# Variants of a minibinder against a biotin/lipoyl attachment domain protein

The target was a biotin/lipoyl attachment domain protein from Acidobacteriaceae.

Target sequence: MTIYLEMEGQQRKVRVERDAEGRIRTWLDDEPIAVDAQMLRPAVLSLIVDGRAHRVVLEEAVEETAVHVGRERIAYRLNDPRSLRSRRRSGESGDGPATLKASMPGRVVRVVHARGDSVAAGQGVLVIEAMKMQNEVKSPKDGTVAQLMVAAGDTVSAGQVLAVIE

Starting binder sequence: MSKEEEAMFLIAVNAGIMYDQMFKSGKKKEFKPYPDENDPDVKKIAMLPYKNAADFRFVLKDGKKKRFRVEVE

Co-folded model of the target and the binder:
Amino acid sequence: MTIYLEMEGQQRKVRVERDAEGRIRTWLDDEPIAVDAQMLRPAVLSLIVDGRAHRVVLEEAVEETAVHVGRERIAYRLNDPRSLRSRRRSGESGDGPATLKASMPGRVVRVVHARGDSVAAGQGVLVIEAMKMQNEVKSPKDGTVAQLMVAAGDTVSAGQVLAVIE
Amino acid sequence: MSKEEEAMFLIAVNAGIMYDQMFKSGKKKEFKPYPDENDPDVKKIAMLPYKNAADFRFVLKDGKKKRFRVEVE
């Protein structure tokens, strides 16, 4: 499998193959490169390229209605009459999926809104205790809790995904 | 491993390498991935960059669509 990258009028060539022993072989501009590729679970690949770690997540194909806005991920909920009025300025957007992440290590004290619940922008979704303080993790937008990755009592790490608001 | 799973795995590795090149360059706004015209599997590639990630969409010649999110850790 070969894919080209164009940048500043310069073409780069990426080739990836599996050999007879099942090992991944990779080339950049026809030069062998060292890549360590490992499936962590059925939809998650860990990839180390030149000492840099990447996480590759396979997602199912979804209707493209949320990704048609230029170079930035700015999307409206198309045909959603409830989200329309406050979006009078162009460029002000929070309509795409929002990922709630822990800003620091802590413990989930309480889940305020579960999967399937509707939330408003600024509304608390869950409470995390960190540094002997309770911190409310708030939704950045109006939407629904599409996924909830944690439960009350769970320990979380900095940057850990807690929930997805759609 | 099925042939479909193998193709998905190779596509995922390729997406990761493409993102690594974009990350190294620091010029991700000018990055434009496209398939080899002779590749038997890939018809189209679209990429949507974020601050610390990219979302890749592959359209295969059999009509299947594969979507990946790639992050640097």

All structures and binding outcomes described here were predicted by computation, and none was measured in an assay.

## Step 1: Asn14Pro and Asp39Glu

The Asn14Pro/Asp39Glu variant was predicted to bind far less tightly than the starting design, which remained the template (the best design so far). Binder Asn14, in the helix, had rested against target Ile3, Val14 and Val16, while loop residue Asp39 only grazed target Met1 and Thr2. The variant could not be placed reliably on the target. Proline lacks the backbone NH that a helix needs, making it the likelier cause.

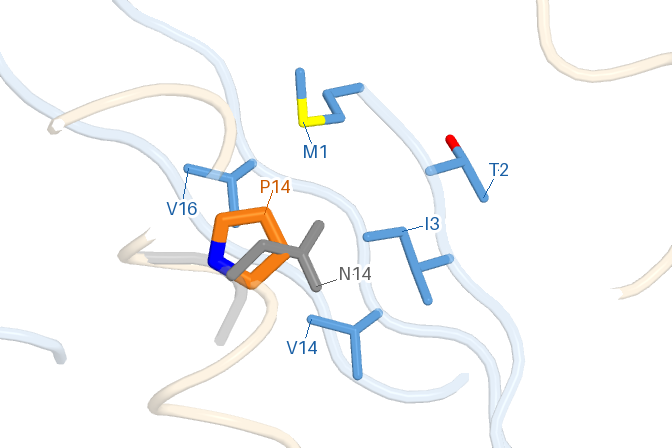
Asn14Pro laid onto the earlier pose near target Ile3, Val14 and Val16, with the old side chain gray, the new one orange and target residues blue. The close-ups each come from a single predicted structure, whose polar contacts are dashed; a bond that most other predictions lack is treated as absent in the text.

## Step 2: Arg57Ile and Lys66Phe

For Arg57Ile with Lys66Phe, predicted binding went up, and both swaps entered the template. Binder position 57, in strand 3, made no consistent target contact before or after. In strand 4, Phe66 settled against target Leu58, whereas Lys66 had lacked a stable partner. Covering a leucine with an aromatic ring plausibly helped, although the pose also shifted and neither swap was tested separately.

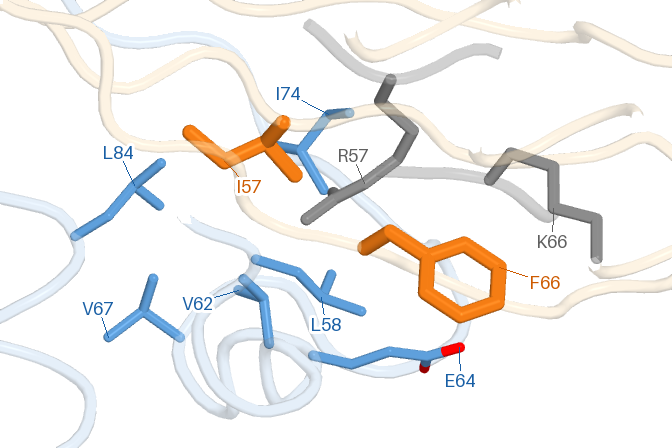
Arg57Ile and Lys66Phe, with target Leu58, Val67 and Ile74 among the residues shown.

## Step 3: Ala12Leu and Arg69Lys

With Ala12Leu and Arg69Lys in place, modelled engagement of the target was far worse, and the template was kept. Binder Ala12 had brushed target Leu45 and Val56 from the helix, and Arg69 in strand 4 had formed a backbone hydrogen bond with target Val57. No dependable pose emerged. Since lysine preserves both charge and backbone bonding, crowding by the larger leucine seemed the better explanation.

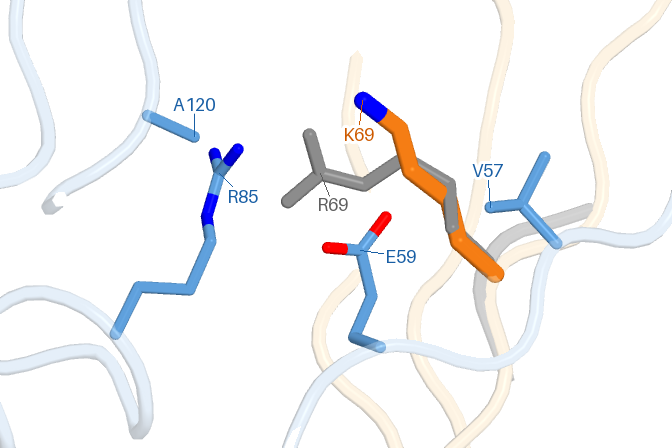
Arg69Lys laid onto the earlier pose, with target Val57, Glu59, Arg85 and Ala120.

## Step 4: Phe23Pro and Phe31Leu

In the prediction, Phe23Pro and Phe31Leu rendered the binder far less sticky toward the target, and neither was retained. Helix residue Phe23 had lain against target Arg52, and loop residue Phe31 against target Leu5 and Met7. The variant's placement was too uncertain to assign contacts. Proline probably disrupted the helix, though losing the aromatic rings may also have mattered.

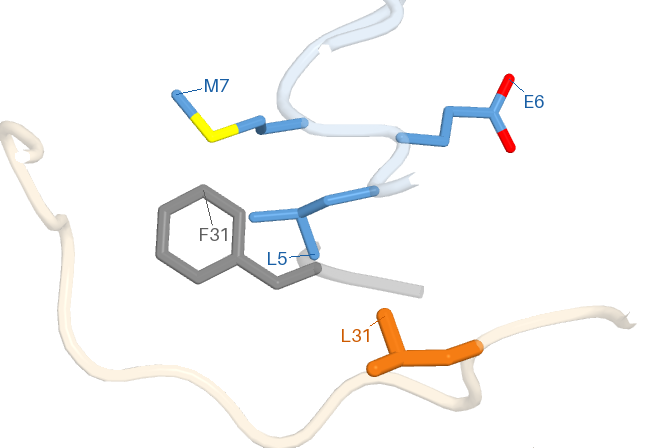
Phe31Leu laid onto the earlier pose beside target Leu5, Glu6 and Met7.

## Step 5: Asn14Gln and Leu48Lys

Taken as a whole, the Asn14Gln/Leu48Lys variant was expected to bind about as tightly as the template, which stayed unchanged. Binder Gln14 kept the asparagine's neighbours and hydrogen-bonded to the backbone of target Met1 and Val14. In strand 2, Lys48 largely gave up the leucine's contact with target Tyr76. Gains and losses may have cancelled.

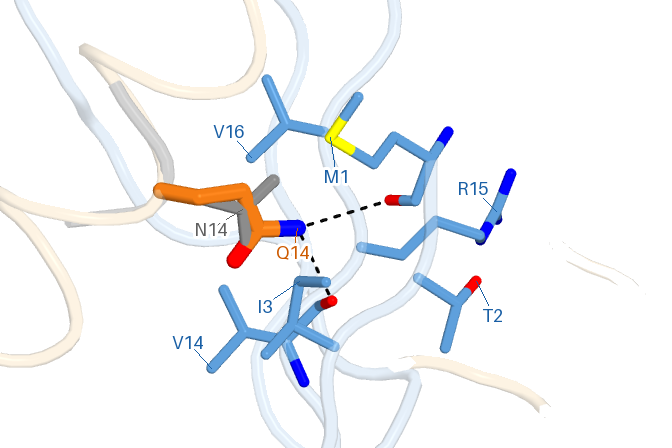
Asn14Gln near target Met1, Ile3, Val14 and Val16, with the old binder laid onto the new pose.

## Step 6: Ala12Arg and Tyr34Asp

The computed call for Ala12Arg with Tyr34Asp was a steep fall in binding, and both were dropped. Binder Arg12 pressed against target Leu45 and Val56 and hydrogen-bonded to the backbone of target Pro42. In strand 1, Asp34 lost the tyrosine's backbone bond to target Tyr4 and its contact with target Glu6. The pose shifted, and binder Phe66 left target Leu58. A bulky, charged residue at a hydrophobic surface and weaker strand pairing were both plausible causes.

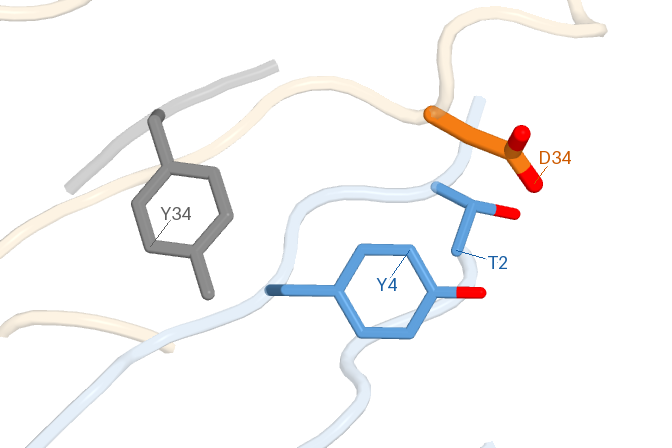
Tyr34Asp near target Thr2 and Tyr4, with the old binder laid onto the new pose.

## Step 7: Phe9Leu and Glu73Gln

With Phe9Leu and Glu73Gln in place, the target was predicted to be better engaged, and this variant became the template. In the helix, Phe9 had contacted target Arg18, Ile24, Met39 and Leu45, whereas Leu9 met Ile24 and Met131. The binder's terminal Gln73 kept the backbone bond to target Ala53, added contact with His54 and replaced a salt bridge to Arg55 with a hydrogen bond. Binder Glu4 also gained target Pro105 and Ser157, suggesting that the start of the helix had settled more favorably, although binder Glu6 lost its salt bridge to target Arg18.

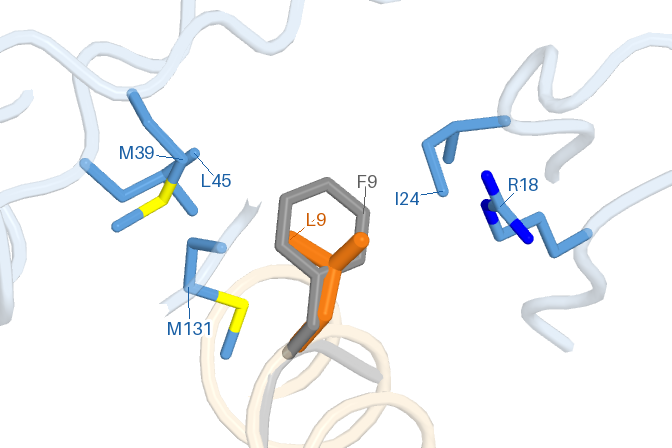
Phe9Leu among target Arg18, Ile24, Met39, Leu45 and Met131, with the old binder laid onto the new pose.

## Step 8: Asn14Ala and Pro35Leu

Asn14Ala and Pro35Leu made the binder less sticky in the model, so the template stood. Binder Ala14 only skimmed target Ile3, Val14 and Val16, against which asparagine had fitted. Position 35 in strand 1 stayed peripheral, but neighbouring Asp36 lost its backbone bond to target Thr2. Either an underfilled site at position 14 or a disturbed strand could have accounted for the decline.

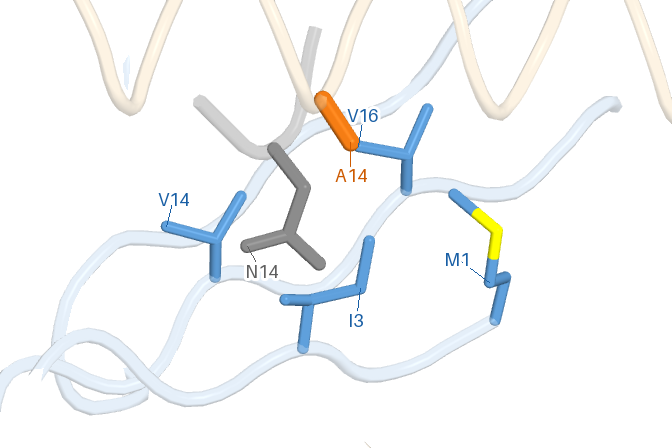
Asn14Ala beside target Met1, Ile3, Val14 and Val16.

## Step 9: Ile57Met and Val70Leu

The Ile57Met/Val70Leu variant was predicted to bind less tightly than the template and was set aside. Binder Ile57, by now in contact with target Tyr76, gave way to a methionine that met target Val67 instead. Position 70 in strand 4 touched target Val56 either way. The contacts did not clearly explain the result, but both swaps removed β-branched residues, which generally suit strands.

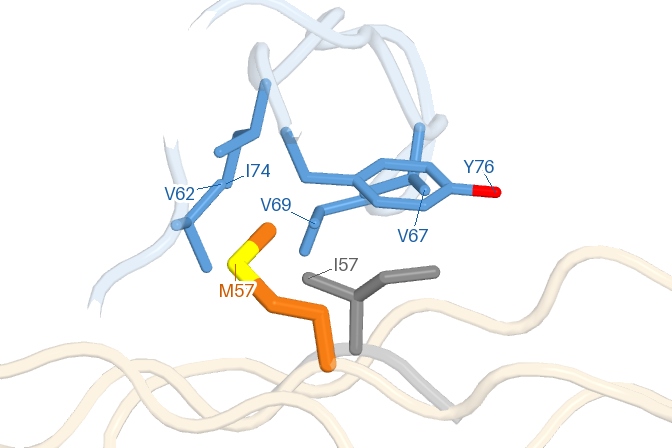
Ile57Met with target Val62, Val67, Val69, Ile74 and Tyr76.

## Step 10: Ala12Leu and Asp20Asn

For Ala12Leu with Asp20Asn, computed binding was sharply down, leaving the template unchanged. Helix residue Asp20 had touched target Val49, hydrogen-bonded to His54 and formed a salt bridge with Arg52, which neutral asparagine cannot do. The variant yielded no trustworthy pose. Leucine may again have crowded target Leu45 and Val56, so the loss could not be assigned to the missing charge.

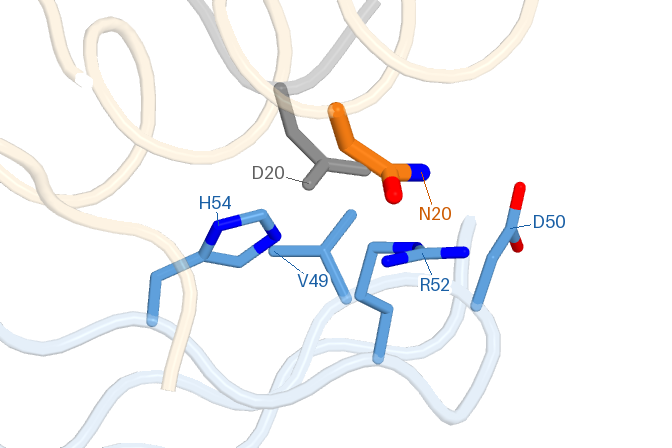
Asp20Asn with target Val49, Asp50, Arg52 and His54.

## Step 11: Glu5Phe and Met8Ile

With Glu5Phe and Met8Ile in place, predicted engagement was worse, and neither swap was carried forward. Early in the helix, Glu5 had lain against target Pro105 and Gly106 and hydrogen-bonded to the Met131 backbone, while Phe5 found no lasting partner. Binder Ile8 lost the methionine's contact with target Pro105, and binder Glu4 also let go. This end of the helix appeared to have lost its anchorage.

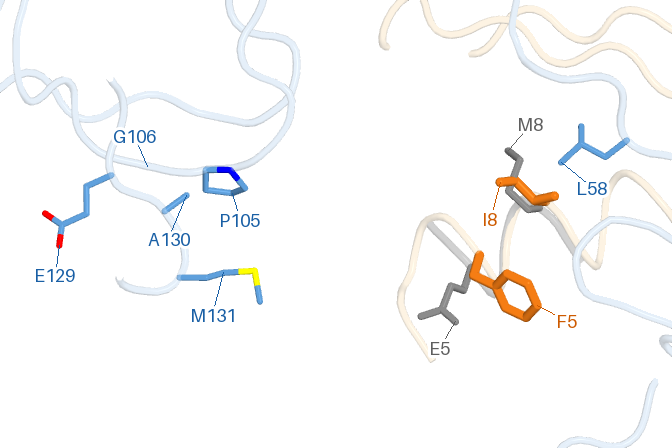
Glu5Phe and Met8Ile with target Leu58, Pro105, Gly106 and Met131.

## Step 12: Ile17Val and Tyr19Gln

As modelled, Ile17Val and Tyr19Gln left the binder about as sticky as the template, which was retained. Helix residue Ile17 had reached target Val14, Thr26, Ile33 and Val35, of which the shorter valine kept only Val14. Binder position 19 scarcely met target His54 in either form. New contacts elsewhere, including binder Val13 with target Leu47, may have compensated.

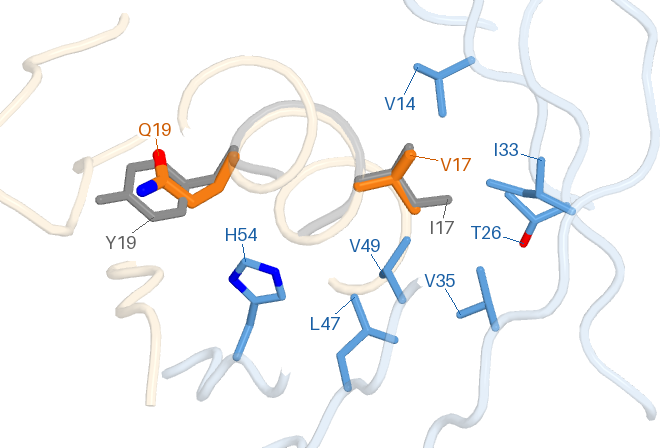
Ile17Val and Tyr19Gln with target Val14, Thr26, Ile33, Val35 and His54.

## Step 13: Lys32Gly and Val72Ala

Taken together, Lys32Gly and Val72Ala were expected to loosen binding, and the template was kept. In strand 1, Gly32 lost the backbone bond that lysine had made with target Glu6. In strand 4, Ala72 retained little of the valine's contact with target His54. Flexible glycine and small alanine both favor strands less than the residues they replaced, so these edges may have frayed.

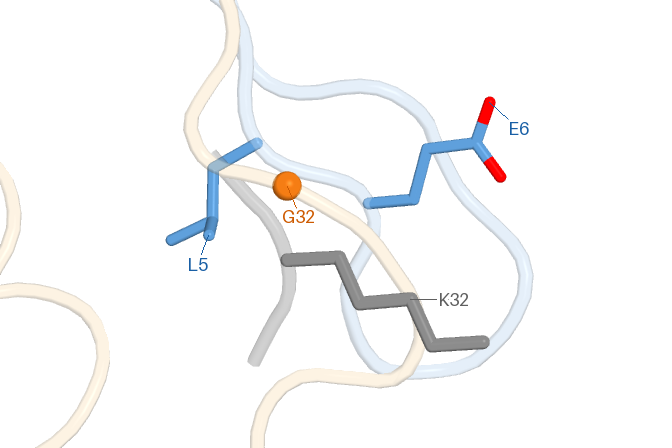
Lys32Gly beside target Leu5 and Glu6.

## Step 14: Lys44Arg and Phe68Val

The call for Lys44Arg with Phe68Val was a rise in predicted binding, and both joined the template. In strand 2, Arg44 preserved the salt bridge to target Glu72 and leaned on Val69 rather than Ile74. In strand 4, Val68 kept target Leu58 but released Val56. Binder Ala12 gained target Leu58, binder Phe66 moved from that leucine to target Glu60, and binder Lys65 formed a backbone bond with target Ala61. The smaller valine may have let the strands pair further, though its effect was not isolated.

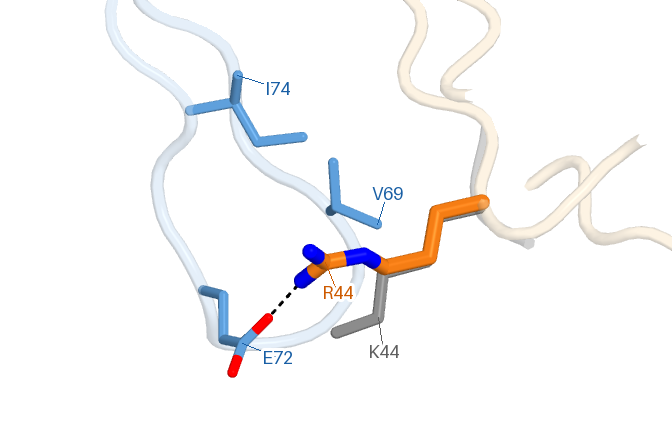
Lys44Arg with target Val69, Glu72 and Ile74.

## Step 15: Glu4Thr and Glu5Trp

With Glu4Thr and Glu5Trp in place, the target was less well engaged in the model, and the template stood. Both binder glutamates had touched target Pro105, and Glu5 had hydrogen-bonded to the target's Met131 backbone. Neither replacement held a persistent contact. As in step 11, an aromatic residue at position 5 seemed a poor substitute for a hydrogen-bonding carboxylate.

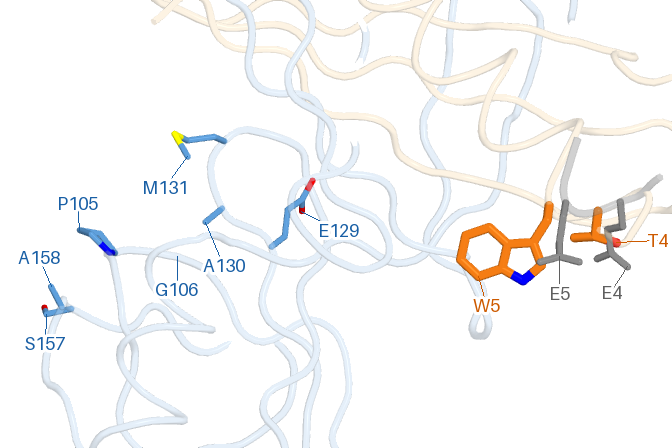
Glu4Thr and Glu5Trp with target Pro105, Gly106, Met131 and Ser157.

## Step 16: Tyr50Ser and Gln73Glu

Tyr50Ser and Gln73Glu were predicted to render the binder less sticky, and neither was kept. Binder position 50, in strand 2, had no regular target partner in either form, and Glu73 retained the glutamine's contacts with target Ala53, His54 and Arg55. The contacts therefore offered no explanation. The result agreed with step 7 in suggesting a preference for glutamine, but Tyr50 might instead have supported the binder's fold.

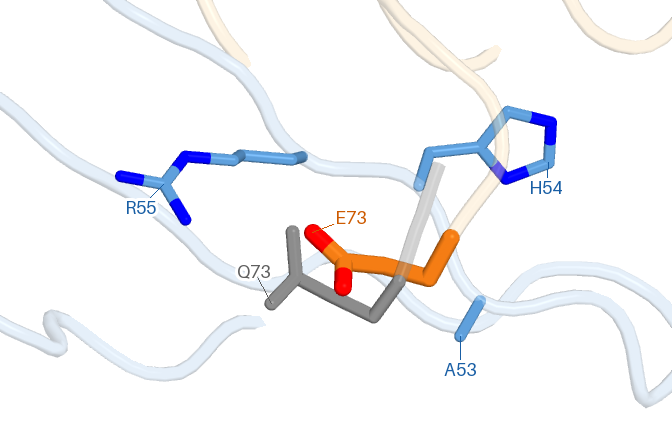
Gln73Glu beside target Ala53, His54 and Arg55.

## The final design and the target's preferences

The best design came from step 14 and carried Phe9Leu, Lys44Arg, Arg57Ile, Lys66Phe, Phe68Val and Glu73Gln. It was predicted to bind far better than the starting design, with a confidently modelled interface.

Final binder sequence: MSKEEEAMLLIAVNAGIMYDQMFKSGKKKEFKPYPDENDPDVKRIAMLPYKNAADFIFVLKDGKKFRVRVEVQ

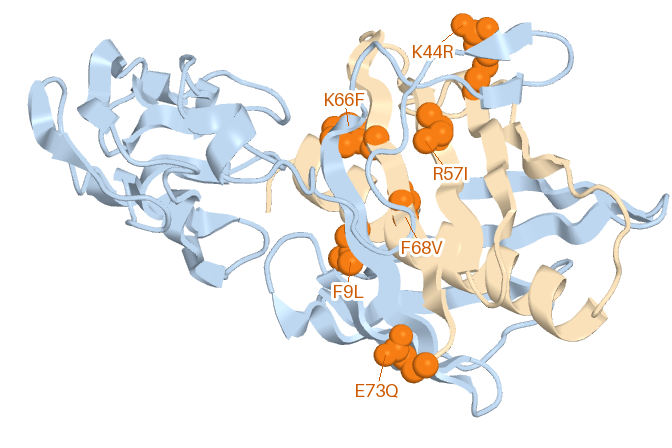
The final complex, with the target pale blue, the binder pale orange and side chains that differ from the start as orange spheres.

The predictions favored a binder that paired backbones along two target strands: binder residues 32, 34 and 36 with target Glu6, Tyr4 and Thr2, and binder residues 65 to 73 with the target stretch from Ala61 to Ala53. The preferred side chains there included Tyr34, Phe66, valines at 68, 70 and 72, and Gln73. Elsewhere in the binder's strands, a positive residue at 44 suited target Glu72, and hydrophobic residues at 48 and 57 suited target Tyr76.

In the binder's helix, the predictions favored glutamates at 4 and 5 near target Pro105, leucine at 9 against target Ile24, a small residue at 12, an amide at 14 beside target Val14 and Val16, and aspartate at 20 facing target Arg52 and His54. Because swaps came in pairs, these individual preferences remained inferences. The predictions argued against proline in the helix, bulk at position 12, aromatic rings at position 5, and replacements such as Gly32 or Asp34 that accompanied a loss of backbone pairing.